# Antibody variants against HsxD: a review of the interface

The site on HsxD, a His-Xaa-Ser system protein from Bacteroidales, posed a mixed chemical problem. Its strands, loop and helix carried many acidic side chains and a couple of lysines, interspersed with hydrophobic groups. An antibody covering such a surface has to bury the greasy parts while compensating polar groups for the water they lose.

Target sequence: MEIKIDRNIYSDSCISKVVYLLSDKCSIERTIESGFDILTIIQKTDDEFDIKGFWDKMNDFKLREIINSETKDIKTILYAKAFGDFDNLDENDFD

Starting antibody Fv: VH: QVQLVQSGAEVKKPGASVKVSCKAFGYDFDNYYMHWVRQAPGQGLEWVGWIVPFIGETNYAQKFQGRVTMTRDTSISTAYMELSRLRSDDTAVYYCARMHPNKNALDIWGQGTMVTVSS VL: DIQMTQSPSSVSASVGDRVTIACRASESIRSFFNWYQQRPGKAPQLLIYAASNLQSGVPSRFSGSGSGTDFTLTINSLQPEDFATYYCQQARFTPYTFGGGTKLEIK

A model of the two together, with the target as the first chain:
């Protein structure tokens, strides 16, 4: 079975995490083709492949990436506020 | 019963468009790729493309790219194939067929829809 | 695109005969290979999937073999209902191309 994934929508990290989660039940080959990841999936079991479940996982990891990116800036601001005057933020050593 | 029921025969003039429907019964429509395959009179089978009903993603054979559009309405378990700028060599029976994800095979076929393009 | 070369294009045989149909892929498709049967005036029906597995309801006189590029369909003890056209298909890479077909006719 072939799944076509738009790399402009889904990061390589997102795709790799879903492929890893499926590795117990599936043999998966990845081919990159002009902005797409093409997955060739072979089930190791007799269970029918859950296409809806695959895309639900893809979207869950995509959402987790968005949340992590958005909370990163909040953590940076809170760290700066905890260790320094807010007026001196640009002179604080963040790392 | 698992089955696919297609819309009726169509007669079209060159340059027109045709939209064929394929209604699914007896299975979870969203969880199986729908394929379209055509057969010109007295000829073999030709793969047109597929649609993923859950997300609406499509993949078309290069020959049809720019003329074919595959859509679906998941609320009525129905897939559609529209072919535009028709020409006489588009005269064929158009089949919808379900892909079984583990078999990688078209295990359920519609009855076919004859599309005649008369010059 | 992967080309599927099917042979013969037609065969005449008698009830009870053994018939073999061949299909060759232009590049390796491993076992992503199917056979379909089409009776006159009917839609195709899945016969064999993954090169060698019979679809539910298909009689055991049908068998498939092969992997990679060379595949065969064998019908042992041909029956009257087996007179049809047979198509091979690769399902490894889009477009999922079919062979040209083999028409099996009663002698």
């Amino acid at each position: 079975m072939e799944i076509k994934i738009d790399r402009n929508i889904y990061s390589d990290s997102c795709i790799s995490k879903v492929v890893y989660l499926l590795s117990d039940k599936c043999s998966i080959e990845r081919t990159i083709e002009s902005g797409f990841d093409i997955l060739t999936i072979i089930q190791k079991t007799d269970d029918e492949f859950d296409i809806k479940g695959f895309w639900d996982k893809m979207n869950d990891f995509k959402l987790r990436e968005i949340i992590n990116s958005e909370t990163k800036d909040i953590k940076t601001i809170l760290y700066a506020k905890a260790f320094g005057d807010f007026d001196n933020l640009d002179e604080n050593d963040f790392d | 019963q698992v089955q696919l029921v297609q819309s009726g025969a169509e007669v079209k003039k060159p340059g027109a468009s045709v939209k064929v429907s394929c209604k699914a019964f007896g299975y979870d429509f969203d969880n199986y790729y729908m394929h379209w395959v055509r057969q010109a009179p007295g000829q073999g089978l030709e793969w047109v493309g597929w649609i993923v009903p859950f997300i609406g993603e499509t993949n078309y054979a290069q020959k049809f790219q720019g003329r074919v559009t595959m859509t679906r309405d998941t609320s009525i378990s129905t897939a559609y194939m529209e072919l535009s700028r028709l020409r006489s060599d588009d005269t064929a029976v158009y089949y919808c067929a379900r892909m079984h994800p583990n078999k990688n095979a078209l295990d359920i076929w519609g009855q076919g829809t004859m599309v005649t393009v008369s010059s | 695109d992967i080309q599927m070369t099917q042979s013969p294009s037609s065969v005449s045989a008698s009830v009870g005969d053994r018939v073999t149909i061949a299909c060759r892929a232009s590049e390796s498709i491993r076992s992503f290979f199917n056979w379909y049967q089409q009776r006159p005036g009917k839609a195709p029906q899945l016969l064999i999937y993954a090169a060698s597995n019979l679809q539910s309801g298909v009689p055991s006189r049908f068998s498939g073999s092969g992997s990679g590029t060379d595949f065969t369909l064998t019908i042992n003890s041909l029956q009257p209902e087996d007179f049809a056209t047979y198509y091979c298909q690769q399902a490894r890479f889009t477009p999922y191309t079919f062979g040209g077909g083999t028409k099996l006719e009663i002698k």

Numbering is sequential along each chain and follows no antibody scheme. All structures and effects on binding were computed predictions, not measurements. Each trial was built on and compared with the reference, meaning the best design up to that point.

## Heavy CDR-H2 and CDR-H3

Trial 1 made heavy I55Y, which was predicted to be harmful for binding. The isoleucine in CDR-H2 had rested against target W55, whereas the tyrosine variant could not be placed reliably. A larger, more polar ring may have fitted poorly beside the tryptophan. The starting design remained the reference.

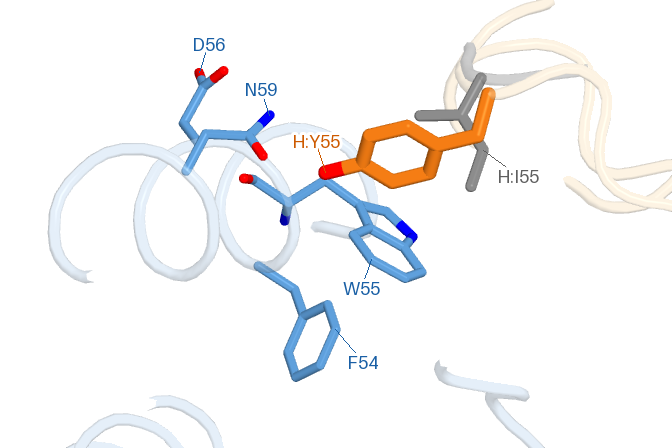
Heavy I55Y is overlaid on the earlier pose near target W55 and D56, with the old side chain gray, the new one orange and target residues blue. These views use one predicted model apiece and draw its polar contacts as dashes; the text goes by what most predictions agree on, which may be fewer bonds.

Trial 2 was heavy N102K, and in a word the prediction was worse. This CDR-H3 asparagine had hydrogen-bonded to the backbone of target D47 and F49 while touching Q43 and E48. Lysine gave no dependable pose. Its charge might seem suited to an acidic loop, but it probably could not reproduce the short amide's bonding geometry.

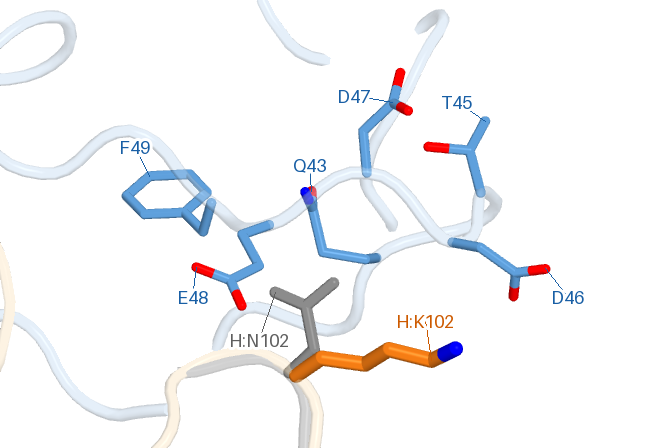
Heavy N102K is overlaid on the earlier pose beside target Q43 and T45 through F49.

Trial 3 introduced heavy E57G, and predicted affinity was about maintained. The CDR-H2 glutamate had lain against target K4. Glycine kept no steady contact and the antibody adopted a different pose, so the value of the old contact was hard to judge. The change was not kept.

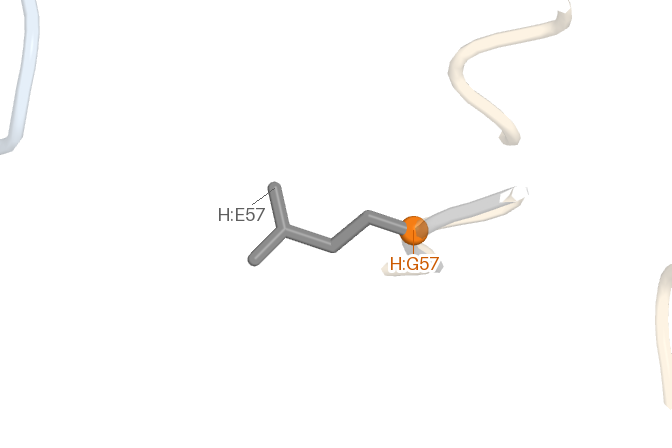
Heavy E57G is shown with the old binder laid onto the new pose and no target residue near enough to draw.

## Light CDR-L1

In trial 4, light F32Y was detrimental to modelled binding. Phenylalanine had covered target T40 and I42 on a strand, and the variant's placement was uncertain. The added hydroxyl may have been crowded or left without a partner on this largely nonpolar patch. Phenylalanine stayed.

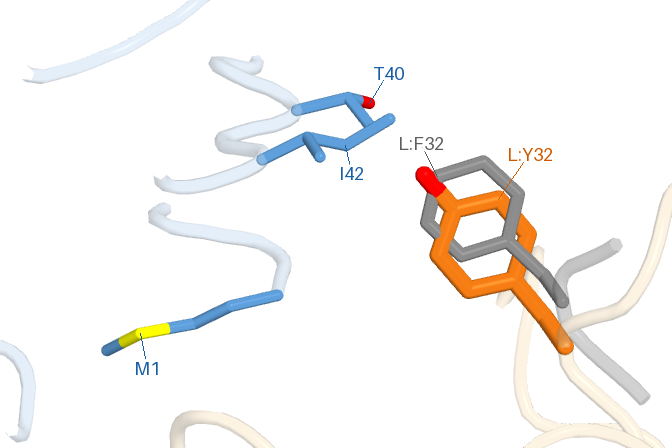
Light F32Y appears with target M1, T40 and I42.

## The heavy loops along the target's loop, helix and N-terminus

Trial 5, heavy N102R, could be summed up as far worse in the prediction. No trustworthy pose replaced the one in which asparagine bonded to the backbone of target D47 and F49. As with lysine, the likely lesson was that a long cation could not stand in for a compact amide.

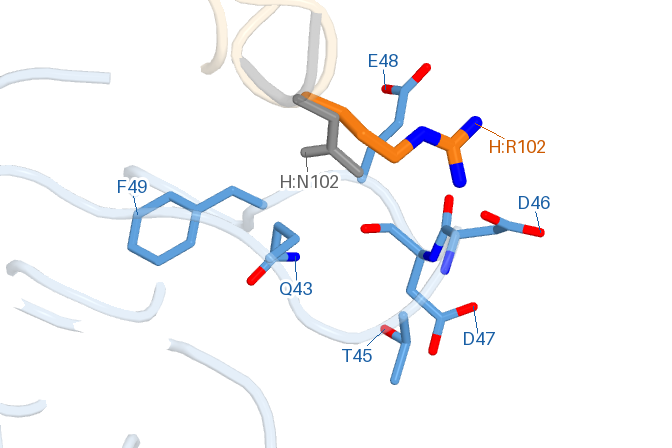
Heavy N102R is overlaid on the earlier pose beside target Q43 and T45 through F49.

Trial 6 introduced heavy F54Y, and predicted affinity improved greatly. The CDR-H2 phenylalanine had leaned on K52 and W55 in the target's helix. Tyrosine preserved both contacts and reached target D56 with a hydrogen bond, although heavy N104 lost its packing against target M1. The hydroxyl probably paid off because a carboxylate was within reach of the existing ring. This variant became the reference.

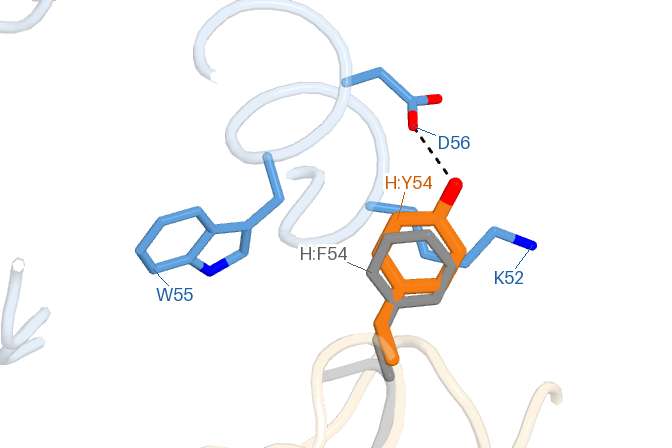
Heavy F54Y appears with target K52, W55 and D56.

Trial 7 paired heavy Y32F with heavy T58S, a combination predicted to be very harmful for binding. In CDR-H1, F32 still touched target E48 but could not hydrogen-bond to it. In CDR-H2, S58 lost the bond that threonine's backbone had made to target K4.

Heavy H100 also lost its bond to target E48, and heavy N31 and E57 stopped packing against target K52 and K4, respectively. Heavy N102 gained a bond to the backbone of target D46. A weakened network around E48 was a plausible cause, but neither change was tested alone, and both were dropped.

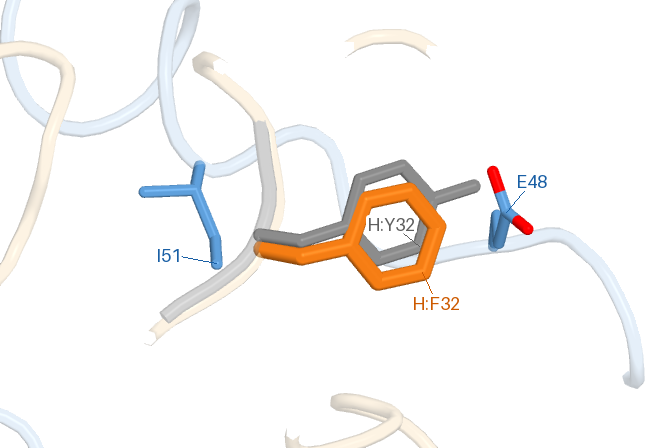
Heavy Y32F appears with target E48 and I51.

For trial 8, heavy N104G, the computed verdict was far worse. The CDR-H3 asparagine had hydrogen-bonded to the backbone of target M1, a residue that glycine only grazed. Heavy Y33 also lost its packing there, while light R92 gained a salt bridge to target E29. Removing the amide, and perhaps loosening the loop, apparently cost more than that bridge returned.

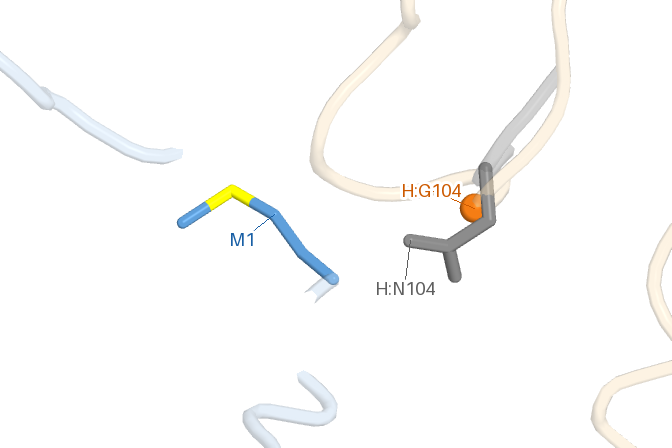
Heavy N104G appears with target M1.

Trial 9 tested heavy D30S, and expected affinity held about level. Serine sat against target K52 as the CDR-H1 aspartate had, suggesting that negative charge mattered little here. The reference kept aspartate.

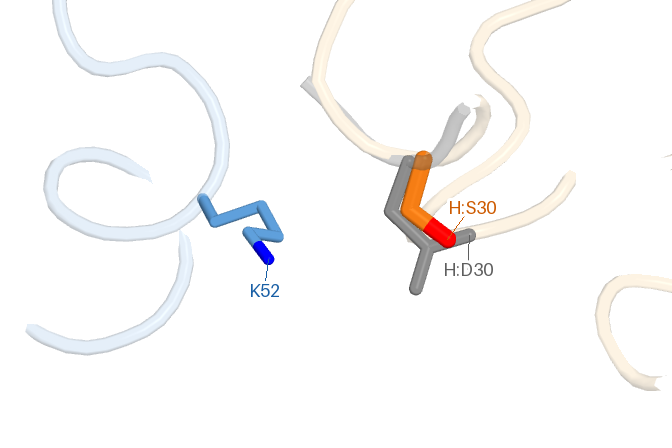
Heavy D30S appears with target K52.

Trial 10 combined heavy N31Y and heavy N104K, which badly hurt predicted binding. In CDR-H1, N31 had bonded to the backbone of target I51 and K52, while heavy N104 had held that of target M1. The variant had no reliable pose. Both amides had given way to bulkier groups, and the blame could not be divided between them.

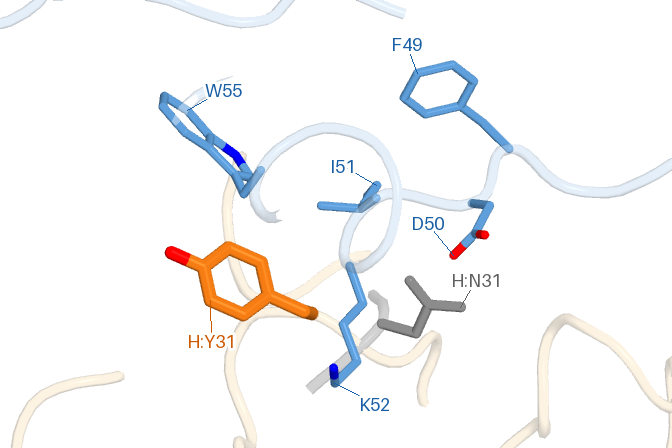
Heavy N31Y appears with target F49 through K52 and W55.

## Light CDR-L3 and heavy CDR-H1

Trial 11 was light T94K, and the prediction, in short, was far worse. The CDR-L3 threonine had only brushed target E2, whereas lysine formed a salt bridge with it. The contacts did not explain the loss, though stripping water from a long charged side chain can cost more than an ion pair repays.

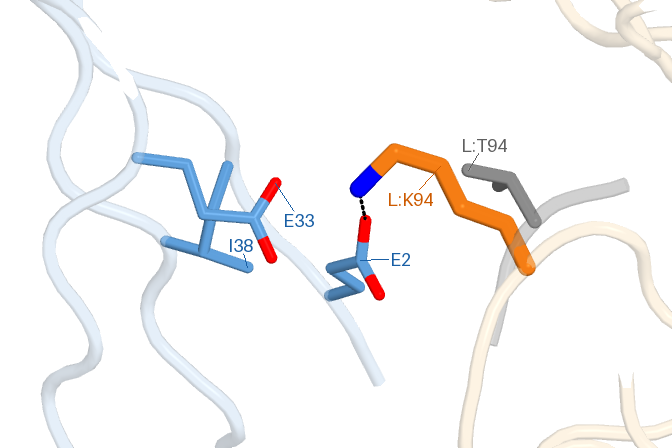
Light T94K appears with target E2, E33 and I38.

Trial 12 introduced heavy N31V, and predicted affinity fell sharply. Valine's side chain could not make asparagine's bonds to the backbone of target I51 and K52, and no convincing pose emerged. This single change pointed to a need for the amide, consistent with the earlier pair containing tyrosine here. The heavy F54Y variant remained the reference.

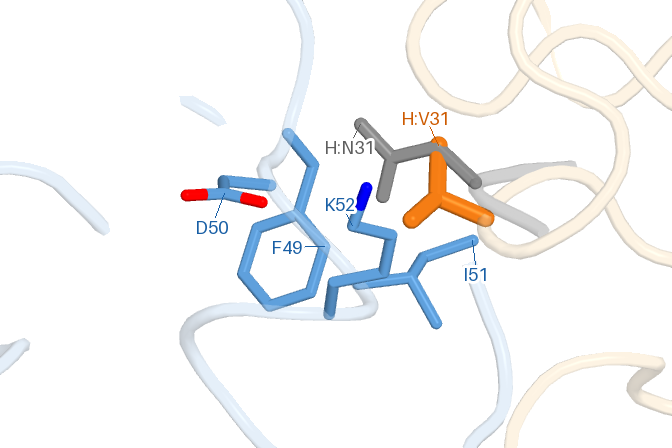
Heavy N31V is overlaid on the earlier pose beside target F49 through K52.

## Both chains around the target's strands and helix

Trial 13 joined heavy N59Y to light F93I, and the pair was beneficial for modelled binding. The CDR-H2 asparagine had scarcely reached target E2 and K4, whereas tyrosine settled against K4. In CDR-L3, phenylalanine had skimmed target E2, and isoleucine made similarly faint contact with E2, E33 and I38.

Light T94 gained a bond from its backbone to target E2, plus a hydrogen bond and packing with K4, while heavy E57 lost its K4 contact. A ring against lysine's hydrocarbon stem and a better-seated light loop could both have helped. The two changes entered the reference together.

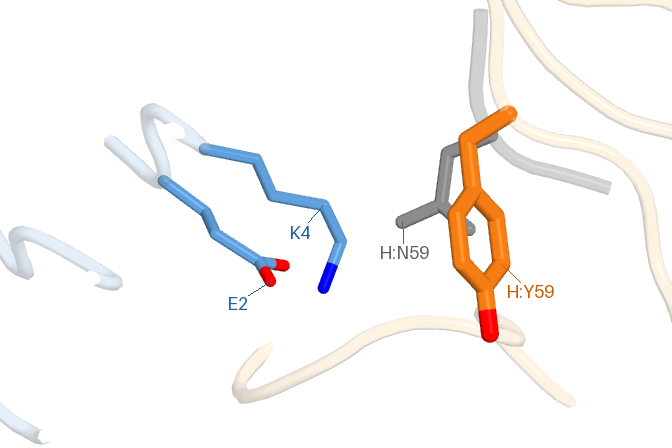
Heavy N59Y appears with target E2 and K4.

Trial 14 combined heavy D28Y and heavy P101M, for which the computed verdict was far worse. The CDR-H1 aspartate had formed a salt bridge with target K52, and the CDR-H3 proline had nestled against target M1 and F49. The variant could not be positioned with confidence. Loss of the charge, of proline's compact rigidity, or of both may have been responsible. Neither change was retained.

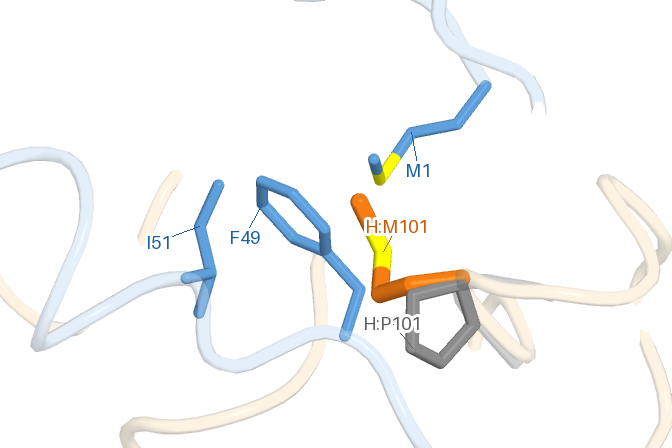
Heavy P101M appears with target M1, F49 and I51.

## Light CDR-L1 and CDR-L3

Trial 15 tested light R30P, and predicted affinity was essentially maintained. Proline gave up arginine's salt bridge to target E29 and made no lasting contact. Light R92, however, paired with E29 and gained packing and a hydrogen bond with target T40, which probably compensated. The reference kept light R30.

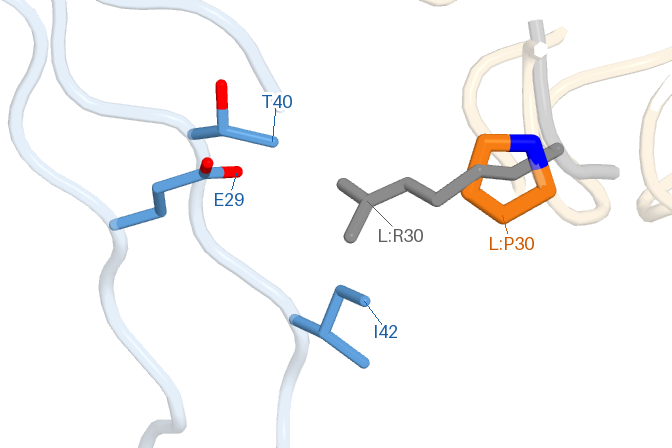
Light R30P appears with target E29, T40 and I42.

In trial 16, the reversion light I93F was harmful to predicted binding. Phenylalanine kept faint contacts with target E2 and I38 but not E33. Heavy Y33 lost its bond to the backbone of target E2, while heavy P101 and N104 gained packing against target I51 and M1, respectively. This isolated an advantage for isoleucine when heavy Y59 was present, perhaps through the way the antibody sat on the target. Isoleucine stayed.

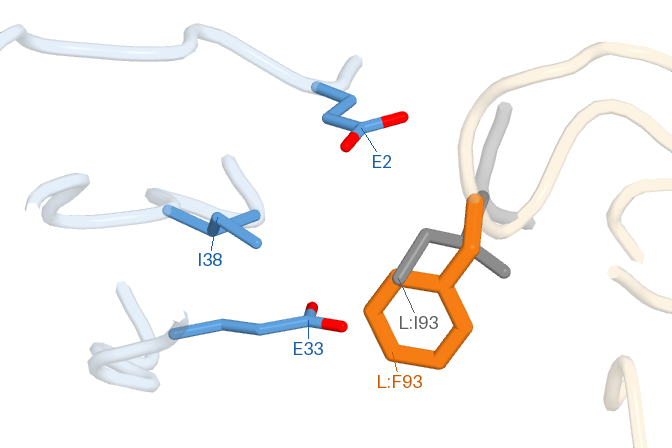
Light I93F appears with target E2, E33 and I38.

Trial 17 was light T94S, and in a word the prediction was better. Serine kept the bond from its backbone to target E2 and added a second hydrogen bond to that residue. Threonine's contacts with target K4 disappeared, while heavy E57 returned to K4. Without the methyl group, the hydroxyl may have turned more freely toward E2. A preference for small polar groups would also fit the earlier lysine result. The change was carried forward.

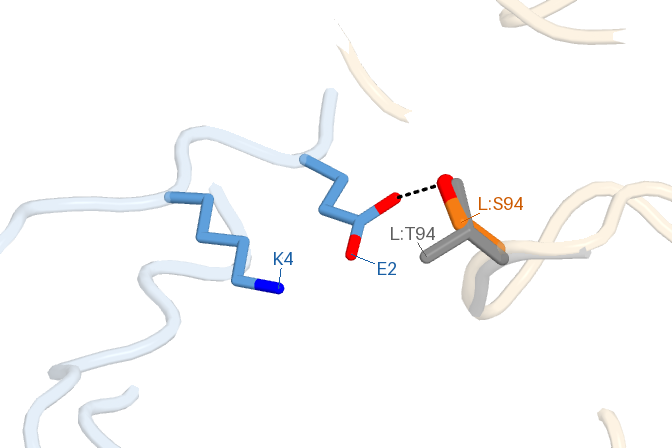
Light T94S appears with target E2 and K4.

## The whole interface

The best design came from trial 17 and carried heavy F54Y and N59Y with light F93I and T94S. Its interface was modelled confidently, and its predicted binding ranked far above that of the start.

Final sequence: VH: QVQLVQSGAEVKKPGASVKVSCKAFGYDFDNYYMHWVRQAPGQGLEWVGWIVPYIGETYYAQKFQGRVTMTRDTSISTAYMELSRLRSDDTAVYYCARMHPNKNALDIWGQGTMVTVSS VL: DIQMTQSPSSVSASVGDRVTIACRASESIRSFFNWYQQRPGKAPQLLIYAASNLQSGVPSRFSGSGSGTDFTLTINSLQPEDFATYYCQQARISPYTFGGGTKLEIK

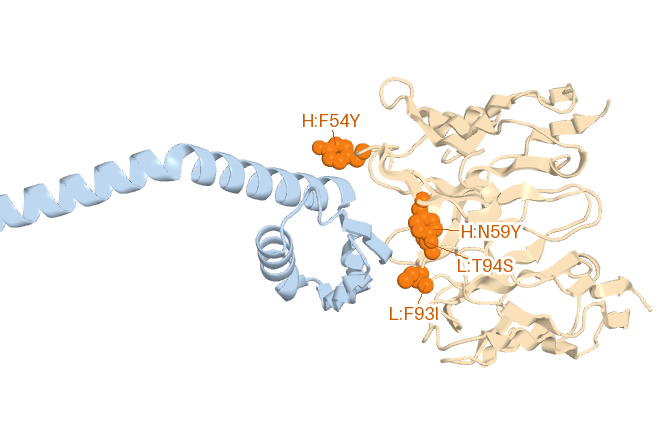
The final complex is shown with the target pale blue, the binder pale orange and side chains that differ from the start as orange spheres.

The predictions favored short amides facing the target's backbone, namely asparagines at heavy 31, 102 and 104. Tyrosine suited heavy 54, where it reached target D56, and probably heavy 32 beside target E48. Nonpolar side chains were preferred to tyrosine at heavy I55, against target W55, and at light F32, against target T40 and I42.

Near target E2 and K4, the favored set was serine at light 94, isoleucine at light 93 and tyrosine at heavy 59, although that tyrosine was never tested alone. Heavy D28 and P101 looked worth preserving on the evidence of a paired change. Heavy Y33, heavy H100 and light Y96 supplied hydrogen bonds but were never varied. Heavy 30, heavy 57 and light 30 each tolerated the one substitution tried.

The predictions argued against replacing the backbone-binding amides, adding hydroxyls with no evident partner, and placing long cations at heavy 102 or light 94 merely because the target is acidic.